# An antibody Fv against a LytTR family regulator

Target sequence, from a LytTR family transcriptional regulator of *Dyella tabacisoli*: MCSQTPVALDQVDWLETQSNYLALHIGDATFLICQIIKAFETQLDPRQFARVHRRAMVSLYNIQDLKPRINGDAELRLRTGQVVRVSRSY

Starting antibody Fv: VH: EVQLVESGGSVVQPGRALRLSCAASGITFSDYYMYWVRQAPGKGLEWLGVIDRDGSNTYYADSVKGRFTISRDNSKNTLYLQMNSLRIEDTAVYYCAKDNLDSFPLGFAMDVWGQGTTVTVSS VL: QSVLTQPRSVSGSPGQSVTISCTGTSSDVGLILYVSWYQQHPGKAPKFMIYDVSNRPSGVPDRFSGSKSGNTASLIISGLQAEDEADYYCSSRRRTHTAVFGGGTQLTVL

Structure prediction before any mutation:
């Protein structure tokens, strides 16, 4: 199911892999596109988006806080209240 | 081995306040997001809210926002629910629950539940 | 009406399979991505059965499984047993920072 819906990338808060799709999150809305995260990463402005997990990228403009976990990971909270795990490798 | 025990449920009149407690044992309490959930007699489960590990962020269902406050005291391994301006429709069994933080992202999975404490609001 | 729609009731005979559905709307819940399932016997607290669509916690029999297709999650119970008679709730996130339960499904084992 490749997306036929245009998505303005500057509105995306964060994105994650979902099976064979990327889920792009804009506020409470979610859009699925037929892309792999590694390839899609090359299409994004690295000043606006960062890879934080093998499964996730976030908009840098939408970060509220970052809190460490005891095992060396971190939890990143977006201004929407969404929590995203940040792996040590990223 | 992980146990959550709610307490503080009672019969109260509309407009009054009540504070519920949830005592946790068998875990490092401060590692976990915690939830409150209620169930009115004969009805389904209703998610009420969540509090993060250090208590700095709380989020509520629209039905209770502004009237209920979730807090925690990690030194006492205890979760609290302060209920103000109680209404007859707040009559329910109130459960606390522990997050399963192994999900990615935080998935709101409630893996351990207490047995509940009953709040009855009647005049 | 719940924003996660479940059938009010389902039934099956011992040894059969049943499926309980949980469908999200596109307004408040949006696209369901992470779904948990809970079993509740009368007078008891809910029991954690499935999380993240299809993951089974330790101690839950493998006859319980979960799946998702489109915006509908399913709990599948195979080899139905009398003790499976209970209410079943799905849950998913609502908005980015809250969650919601489905209305519940009463399973009767005939």
């Amino acid at each position: 199911m490749c997306s036929q819906t245009p998505v303005a990338l500057d509105q995306v808060d964060w994105l994650e892999t979902q099976s064979n799709y990327l889920a792009l999150h804009i506020g409470d809305a979610t859009f699925l596109i037929c892309q792999i995260i590694k390839a899609f990463e090359t299409q994004l402005d690295p000043r606006q988006f960062a890879r934080v997990h093998r499964r996730a990228m976030v908009s840098l403009y939408n970060i509220q806080d970052l809190k460490p976990r005891i095992n060396g990971d971190a939890e990143l909270r977006l201004r929407t209240g969404q929590v995203v795990r940040v792996s040590r490798s990223y | 081995e992980v146990q959550l025990v709610e307490s503080g449920g009672s019969v109260v009149q509309p407009g009054r306040a009540l504070r519920l407690s949830c005592a946790a044992s068998g875990i490092t309490f401060s590692d976990y997001y915690m939830y409150w959930v209620r169930q009115a007699p004969g009805k389904g489960l209703e998610w009420l809210g969540v509090i993060d590990r250090d208590g700095s962020n709380t989020y509520y269902a629209d039905s209770v926002k502004g009237r209920f406050t979730i807090s925690r005291d990690n030194s006492k391994n205890t979760l609290y629910l302060q209920m103000n301006s109680l209404r007859i429709e707040d009559t329910a069994v109130y459960y606390c629950a522990k997050d399963n933080l192994d999900s990615f992202p935080l998935g709101f999975a409630m893996d351990v539940w207490g047995q509940g404490t009953t709040v009855t609001v009647s005049s | 009406q719940s924003v996660l729609t479940q059938p009010r009731s389902v039934s099956g005979s011992p040894g059969q399979s049943v499926t309980i559905s949980c469908t999200g709307t596109s307004s408040d819940v949006g696209l369901i991505l992470y779904v948990s399932w809970y079993q509740q016997h009368p007078g008891k607290a809910p029991k954690f059965m499935i999380y993240d669509v299809s993951n089974r916690p330790s101690g839950v029999p493998d006859r319980f499984s979960g799946s998702k297709s489109g915006n509908t999650a399913s709990l599948i119970i195979s080899g139905l047993q009398a003790e499976d008679e209970a209410d079943y709730y799905c849950s998913s996130r609502r908005r980015t920072h809250t969650a919601v339960f489905g209305g519940g499904t009463q399973l009767t084992v005939l």

Residues are numbered sequentially along each chain, not by an antibody scheme. All structures and effects on binding are computed, not measured, and may be mistaken.

## The site

The site lies mostly on strands. Target K67 and R77 form a basic patch that meets heavy-chain D52 and D54, while target E75 pairs with heavy-chain Y33 and R53. Heavy-chain F104, P105 and L106 in CDR-H3 cover a surface that includes target W14, A56, V83 and R85. The light-chain loops reach target E16, Q18, D28, T30, L32 and the stretch from T80 to Q82.

Each trial makes one replacement in the parent, the best design up to that point.

## CDR-H3 and the light-chain loops

Trial 1 makes heavy-chain L101→W in CDR-H3 and scores about level with the parent, which is retained. The leucine only grazes target R69 and R85, whereas tryptophan rests against R69 and hydrogen-bonds to R85 through its backbone. Changes elsewhere may cancel these gains: heavy-chain R53 approaches the like-charged target R69, and light-chain Y34 loses its hydrogen bond to target Q18.

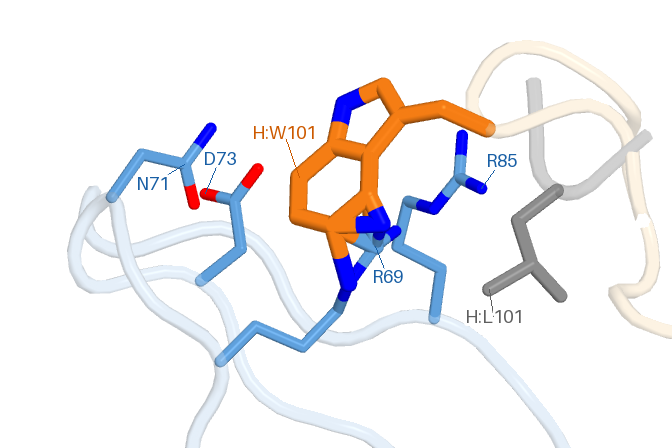
Heavy-chain L101→W beside target R69, N71, D73 and R85, with the old side chain gray, the new one orange and target residues blue. In every panel, a dashed line is a polar contact in that particular model; the description keeps to bonds found in a majority of the models.

In trial 2, light-chain T96→N in CDR-L3 is inferior by the score and is dropped. Threonine sits against target D28, T80 and Q82, with hydrogen bonds to D28 and the T80 backbone. Asparagine holds no stable contact, suggesting that its longer, more polar side chain fits poorly here.

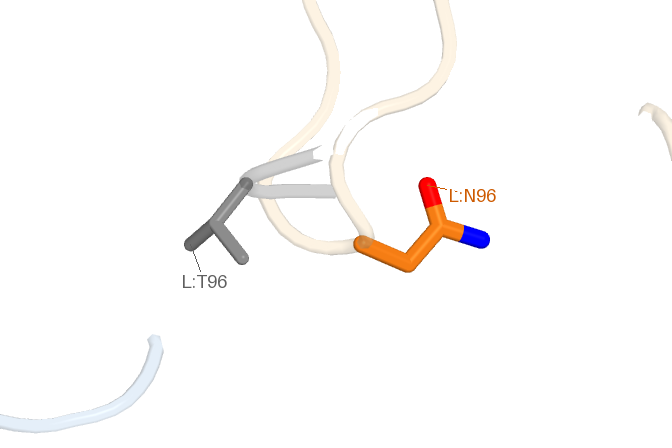
Light-chain T96→N, with the old binder overlaid on the new pose and no target residue near enough to draw.

Light-chain L33→V in CDR-L1, trial 3, scores far below the parent and is discarded. Leucine lies against target Q18, and the shorter, β-branched valine may fail to reach it. The variant cannot be placed reliably on the target, however, so this explanation is tentative.

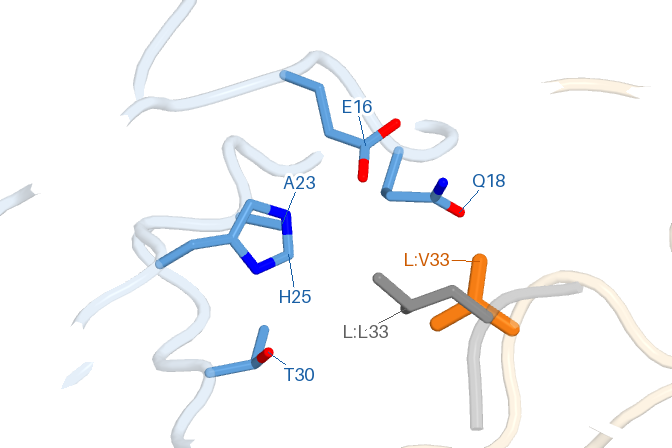
Light-chain L33→V, with the variant overlaid on the parent's pose near target E16, Q18, A23, H25 and T30.

Trial 4 introduces heavy-chain S103→K in CDR-H3, which is greatly inferior by the score and is not kept. Serine makes only glancing contact with target R85. A long, positive side chain beside that arginine could cause repulsion or crowding, but the prediction yields no dependable arrangement of the complex to confirm either.

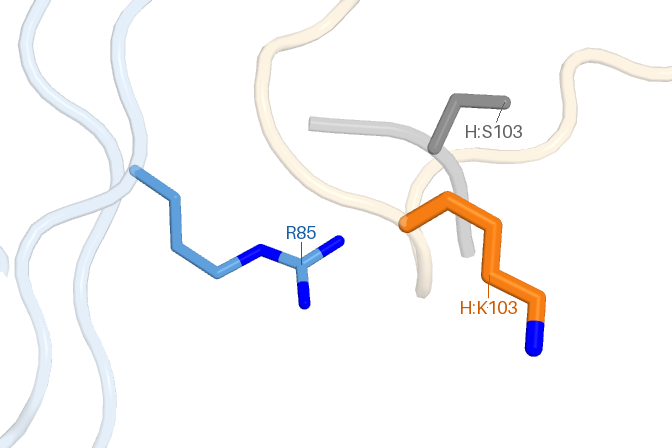
Heavy-chain S103→K next to target R85.

With light-chain R93→Q in CDR-L3, trial 5 roughly ties with the parent, and arginine stays. Its hydrogen bond to target Q82 disappears, and glutamine finds no lasting partner. That bond may contribute little, or a new one from the heavy-chain L101 backbone to target R69 may compensate.

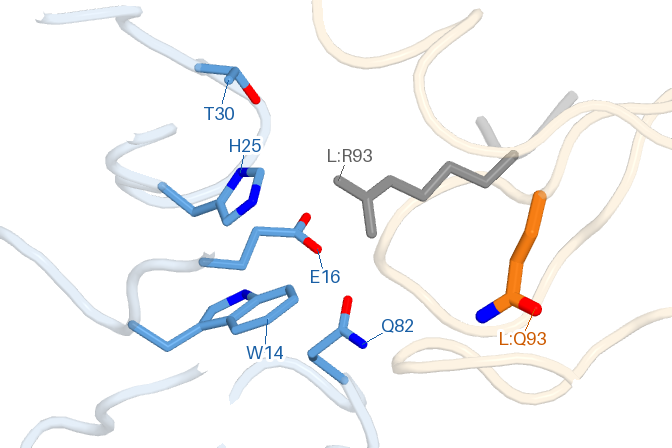
Light-chain R93→Q among target W14, E16, H25, T30 and Q82.

Trial 6, heavy-chain L101→M, scores above the parent and takes its place. Where leucine scarcely meets the target, methionine forms a backbone hydrogen bond to target R69. Further along the loop, the heavy-chain D102 backbone bonds to target R85, heavy-chain P105 meets target Q82, and heavy-chain L106 pairs backbone to backbone with target V83. The flexible, unbranched methionine may let the loop settle in a way that leucine and tryptophan do not.

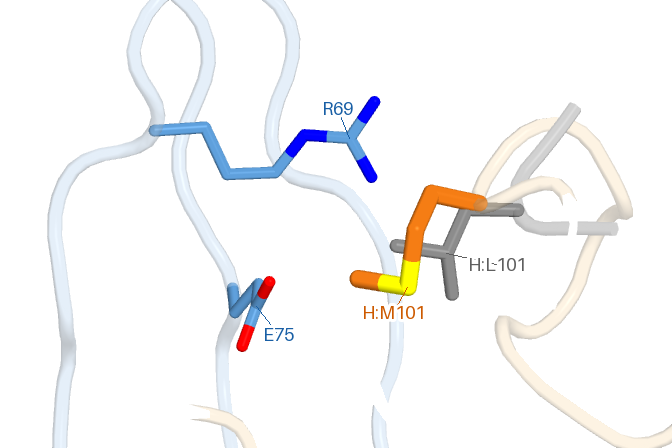
Heavy-chain L101→M near target R69 and E75.

Heavy-chain P105→Q in CDR-H3, trial 7, scores below this new parent and is set aside. Proline fits against target W14 and Q82, while glutamine only brushes these and target V83 and V84. Neighbouring heavy-chain F104 also loses contact with target R55. A compact, nonpolar ring probably suits the tryptophan surface better than a flexible amide does.

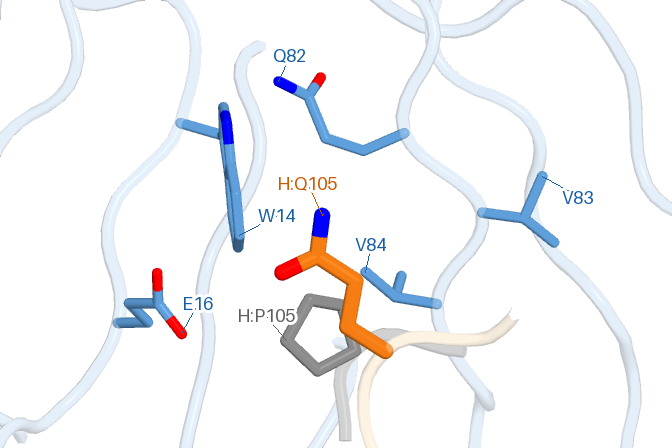
Heavy-chain P105→Q with target W14, E16, Q82, V83 and V84.

In trial 8, heavy-chain L106→P in CDR-H3 is superior by the score and is carried forward. Leucine contacts target E75, V83 and R85. Proline keeps the last two but, lacking an amide hydrogen, cannot donate a backbone hydrogen bond, and the bond with V83 is gone. Heavy-chain P105 also loses its packing, while light-chain L31 gains contact with target T30 and L32, and light-chain R93 bonds to T30. Proline may stiffen the loop in a shape that seats the whole Fv better.

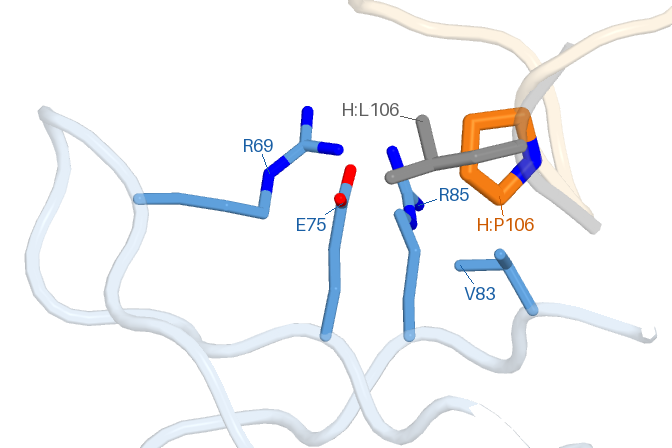
Heavy-chain L106→P beside target R69, E75, V83 and R85.

Trial 9 makes light-chain L33→D and scores far below the parent, so leucine remains. Locally the change looks attractive: aspartate keeps the contact with target Q18 and adds a hydrogen bond to target S19 and a salt bridge to target R55. Across the interface, however, heavy-chain D52 and S56 lose target K67, and heavy-chain N57 loses its packing against target R77. The new polar contacts may come at the price of shifting the Fv away from the basic patch.

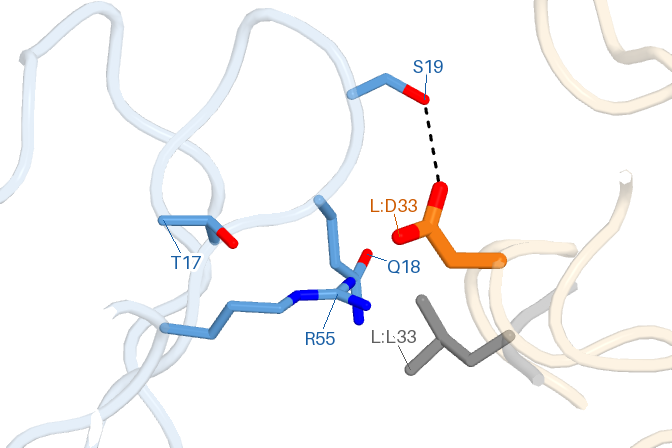
Light-chain L33→D near target T17, Q18, S19 and R55, with the old binder overlaid on the new pose.

## CDR-H1 and CDR-H2 at the charged patch

Heavy-chain Y33→W in CDR-H1, trial 10, scores above the parent and is adopted. Both aromatic residues hydrogen-bond to target E75 and lie against E75 and V83. The differences appear nearby, where heavy-chain R53 gains a hydrogen bond to the target K67 backbone and packs against target R69 and E75. Heavy-chain D52 and Y59 lose their polar links to target R77. The larger indole plausibly preserves tyrosine's role while favoring a better position for CDR-H2.

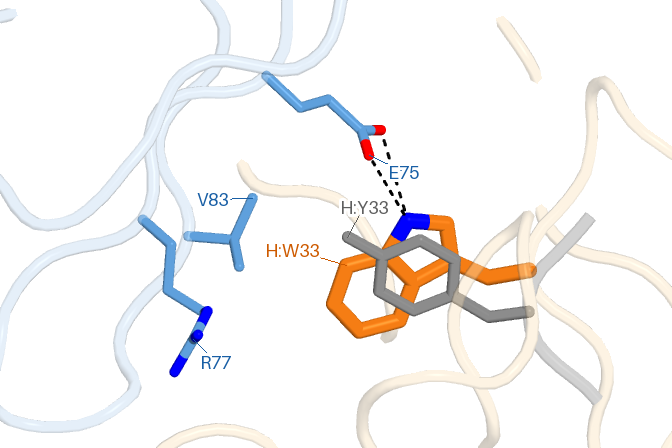
Heavy-chain Y33→W with target E75, R77 and V83.

Trial 11, heavy-chain D52→N in CDR-H2, is far inferior by the score and is rejected. Aspartate forms a salt bridge with target K67, whereas asparagine merely skims target R77. Heavy-chain S56 also switches its hydrogen bond from K67 to R77. Because the two side chains are close in size, the missing negative charge is the likely cause.

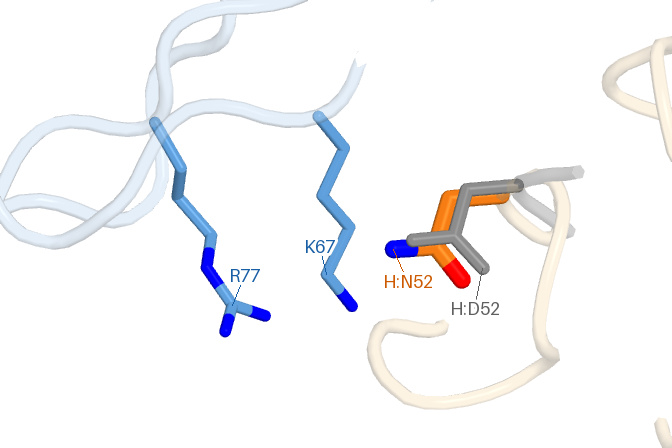
Heavy-chain D52→N near target K67 and R77.

## CDR-H3 along target V83 and R85

In trial 12, heavy-chain P106→K scores far below the parent and is not retained. Lysine still touches target V83 but brings a positive charge close to target R69 and R85. Heavy-chain F104 loses target A56, and light-chain L31 loses target T30 and L32. Both repulsion and the loss of proline's rigidity could contribute.

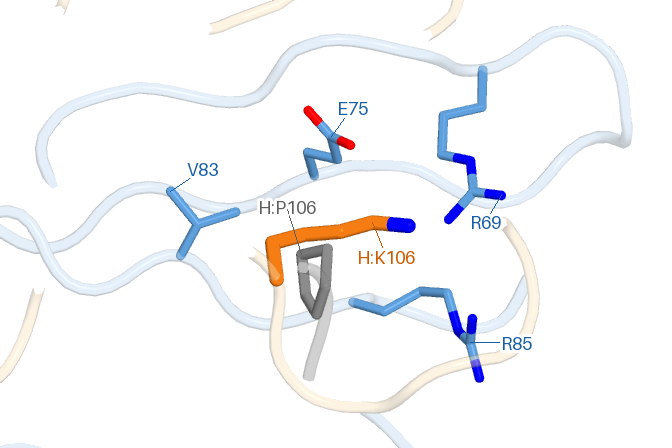
Heavy-chain P106→K among target R69, E75, V83 and R85.

Heavy-chain P106→M, trial 13, is also greatly inferior by the score, and proline stays. Contact with target V83 again survives, but heavy-chain F104 parts from target W14 and R85, and light-chain L31 from target T30. Since methionine is neutral, charge alone cannot explain this position. Proline outperforms leucine, lysine and methionine, which points to its constraint on the backbone.

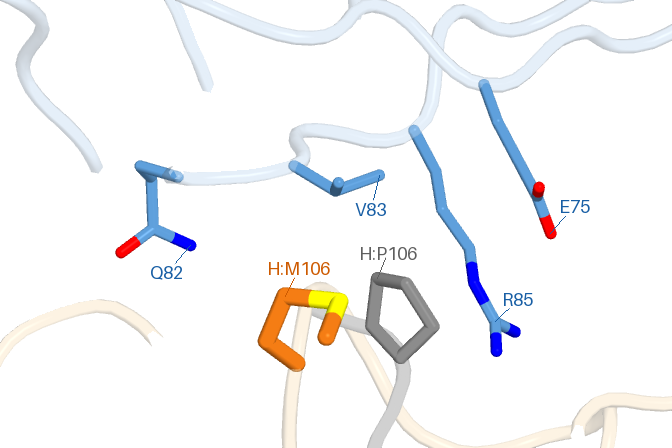
Heavy-chain P106→M beside target E75, Q82, V83 and R85.

Trial 14 introduces heavy-chain S103→W, which scores below the parent and is dropped. Serine in this parent hydrogen-bonds to target R85 through its backbone, and tryptophan does the same. The contacts do not explain the decline, although the bulky ring may be hard to accommodate.

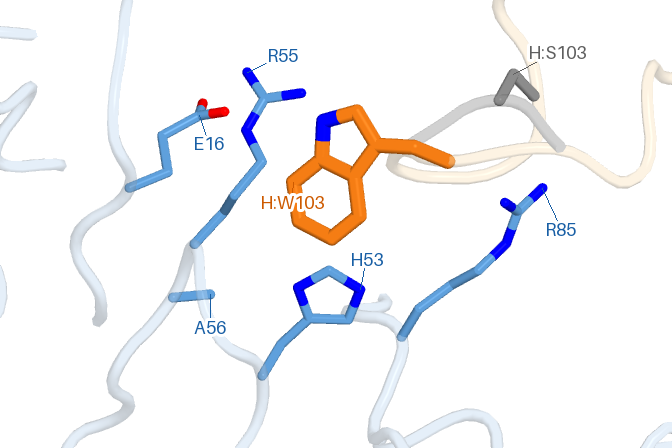
Heavy-chain S103→W with target E16, H53, R55, A56 and R85.

## Contacts with target I70, R85 and D28

With heavy-chain D31→Y in CDR-H1, trial 15 leaves the score essentially unchanged, and the parent stands. Both residues lean on target I70. This contact appears to need neither a negative charge nor an aromatic ring in particular.

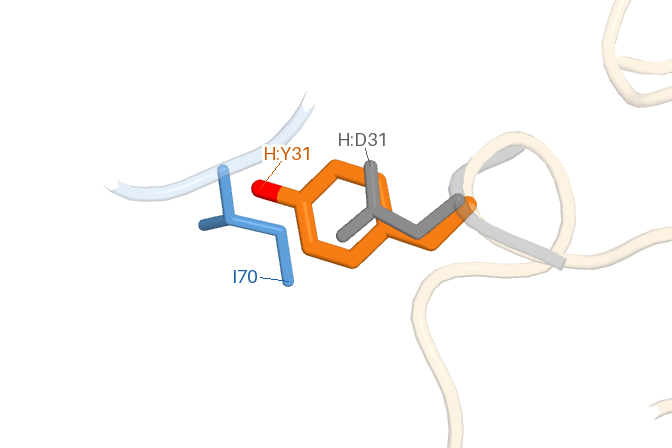
Heavy-chain D31→Y next to target I70.

Heavy-chain S103→G, trial 16, is inferior by the score and is not carried forward. The backbone hydrogen bond to target R85 persists, so the contacts again offer no explanation. Glycine may leave the loop too flexible, whereas serine restrains it without the bulk of lysine or tryptophan.

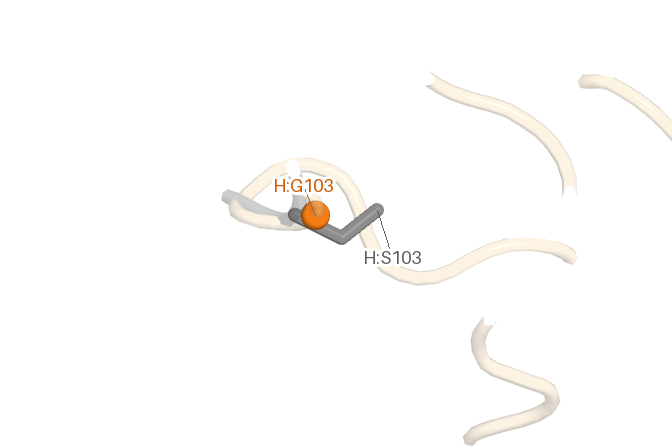
Heavy-chain S103→G, with no target residue close enough to be shown.

In trial 17, light-chain T96→S scores on a par with the parent, which is kept. Serine preserves the backbone hydrogen bond to target D28 but gives up threonine's side-chain bond to it and the packing against target G81 and Q82. Heavy-chain D31 also loses target I70. Taken with the asparagine result, this suggests that a small residue able to maintain the backbone bond is sufficient.

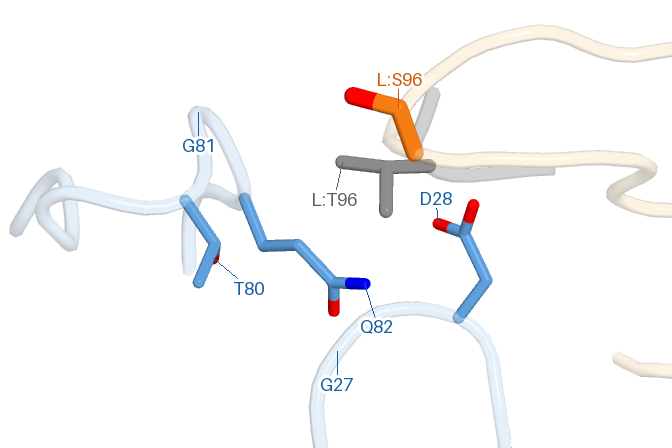
Light-chain T96→S near target G27, D28, T80, G81 and Q82.

## The interface as a whole

The best design is that of trial 10, carrying heavy-chain L101→M, L106→P and Y33→W. It scores far above the starting Fv, and its interface is predicted with confidence.

Final sequence: VH: EVQLVESGGSVVQPGRALRLSCAASGITFSDYWMYWVRQAPGKGLEWLGVIDRDGSNTYYADSVKGRFTISRDNSKNTLYLQMNSLRIEDTAVYYCAKDNMDSFPPGFAMDVWGQGTTVTVSS VL: QSVLTQPRSVSGSPGQSVTISCTGTSSDVGLILYVSWYQQHPGKAPKFMIYDVSNRPSGVPDRFSGSKSGNTASLIISGLQAEDEADYYCSSRRRTHTAVFGGGTQLTVL

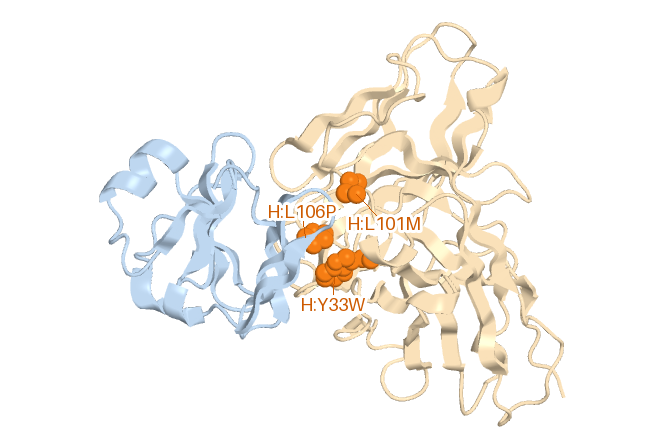
The final complex, with the target pale blue, the binder pale orange and the side chains that differ from the start as orange spheres.

At the charged patch, the predictions favor a negative charge at heavy-chain 52 facing target K67, and an aromatic hydrogen-bond donor at heavy-chain 33 facing target E75 and V83, with tryptophan preferred to tyrosine. Heavy-chain R53 and D54 add salt bridges, and heavy-chain F104 makes broad contact around target W14, R55 and R85, although no trial replaces these residues.

In CDR-H3, loop shape seems to matter as much as direct contact. The favored heavy-chain residues are a flexible methionine at 101, a small serine at 103 and prolines at 105 and 106. On the light-chain side, the predictions favor leucine at 33 against target Q18 and a small hydroxyl residue at 96 beside target D28. Heavy-chain 31 and light-chain 93 each tolerate the one replacement tried.

Predicted binding suffers from lysine at heavy-chain 103 or 106 near the target's arginines, tryptophan or glycine at heavy-chain 103, a neutral amide at heavy-chain 52, and removal of either CDR-H3 proline. Valine or aspartate at light-chain 33 and asparagine at light-chain 96 are also disfavored. A new local contact is expected to help only if the rest of the interface stays well seated.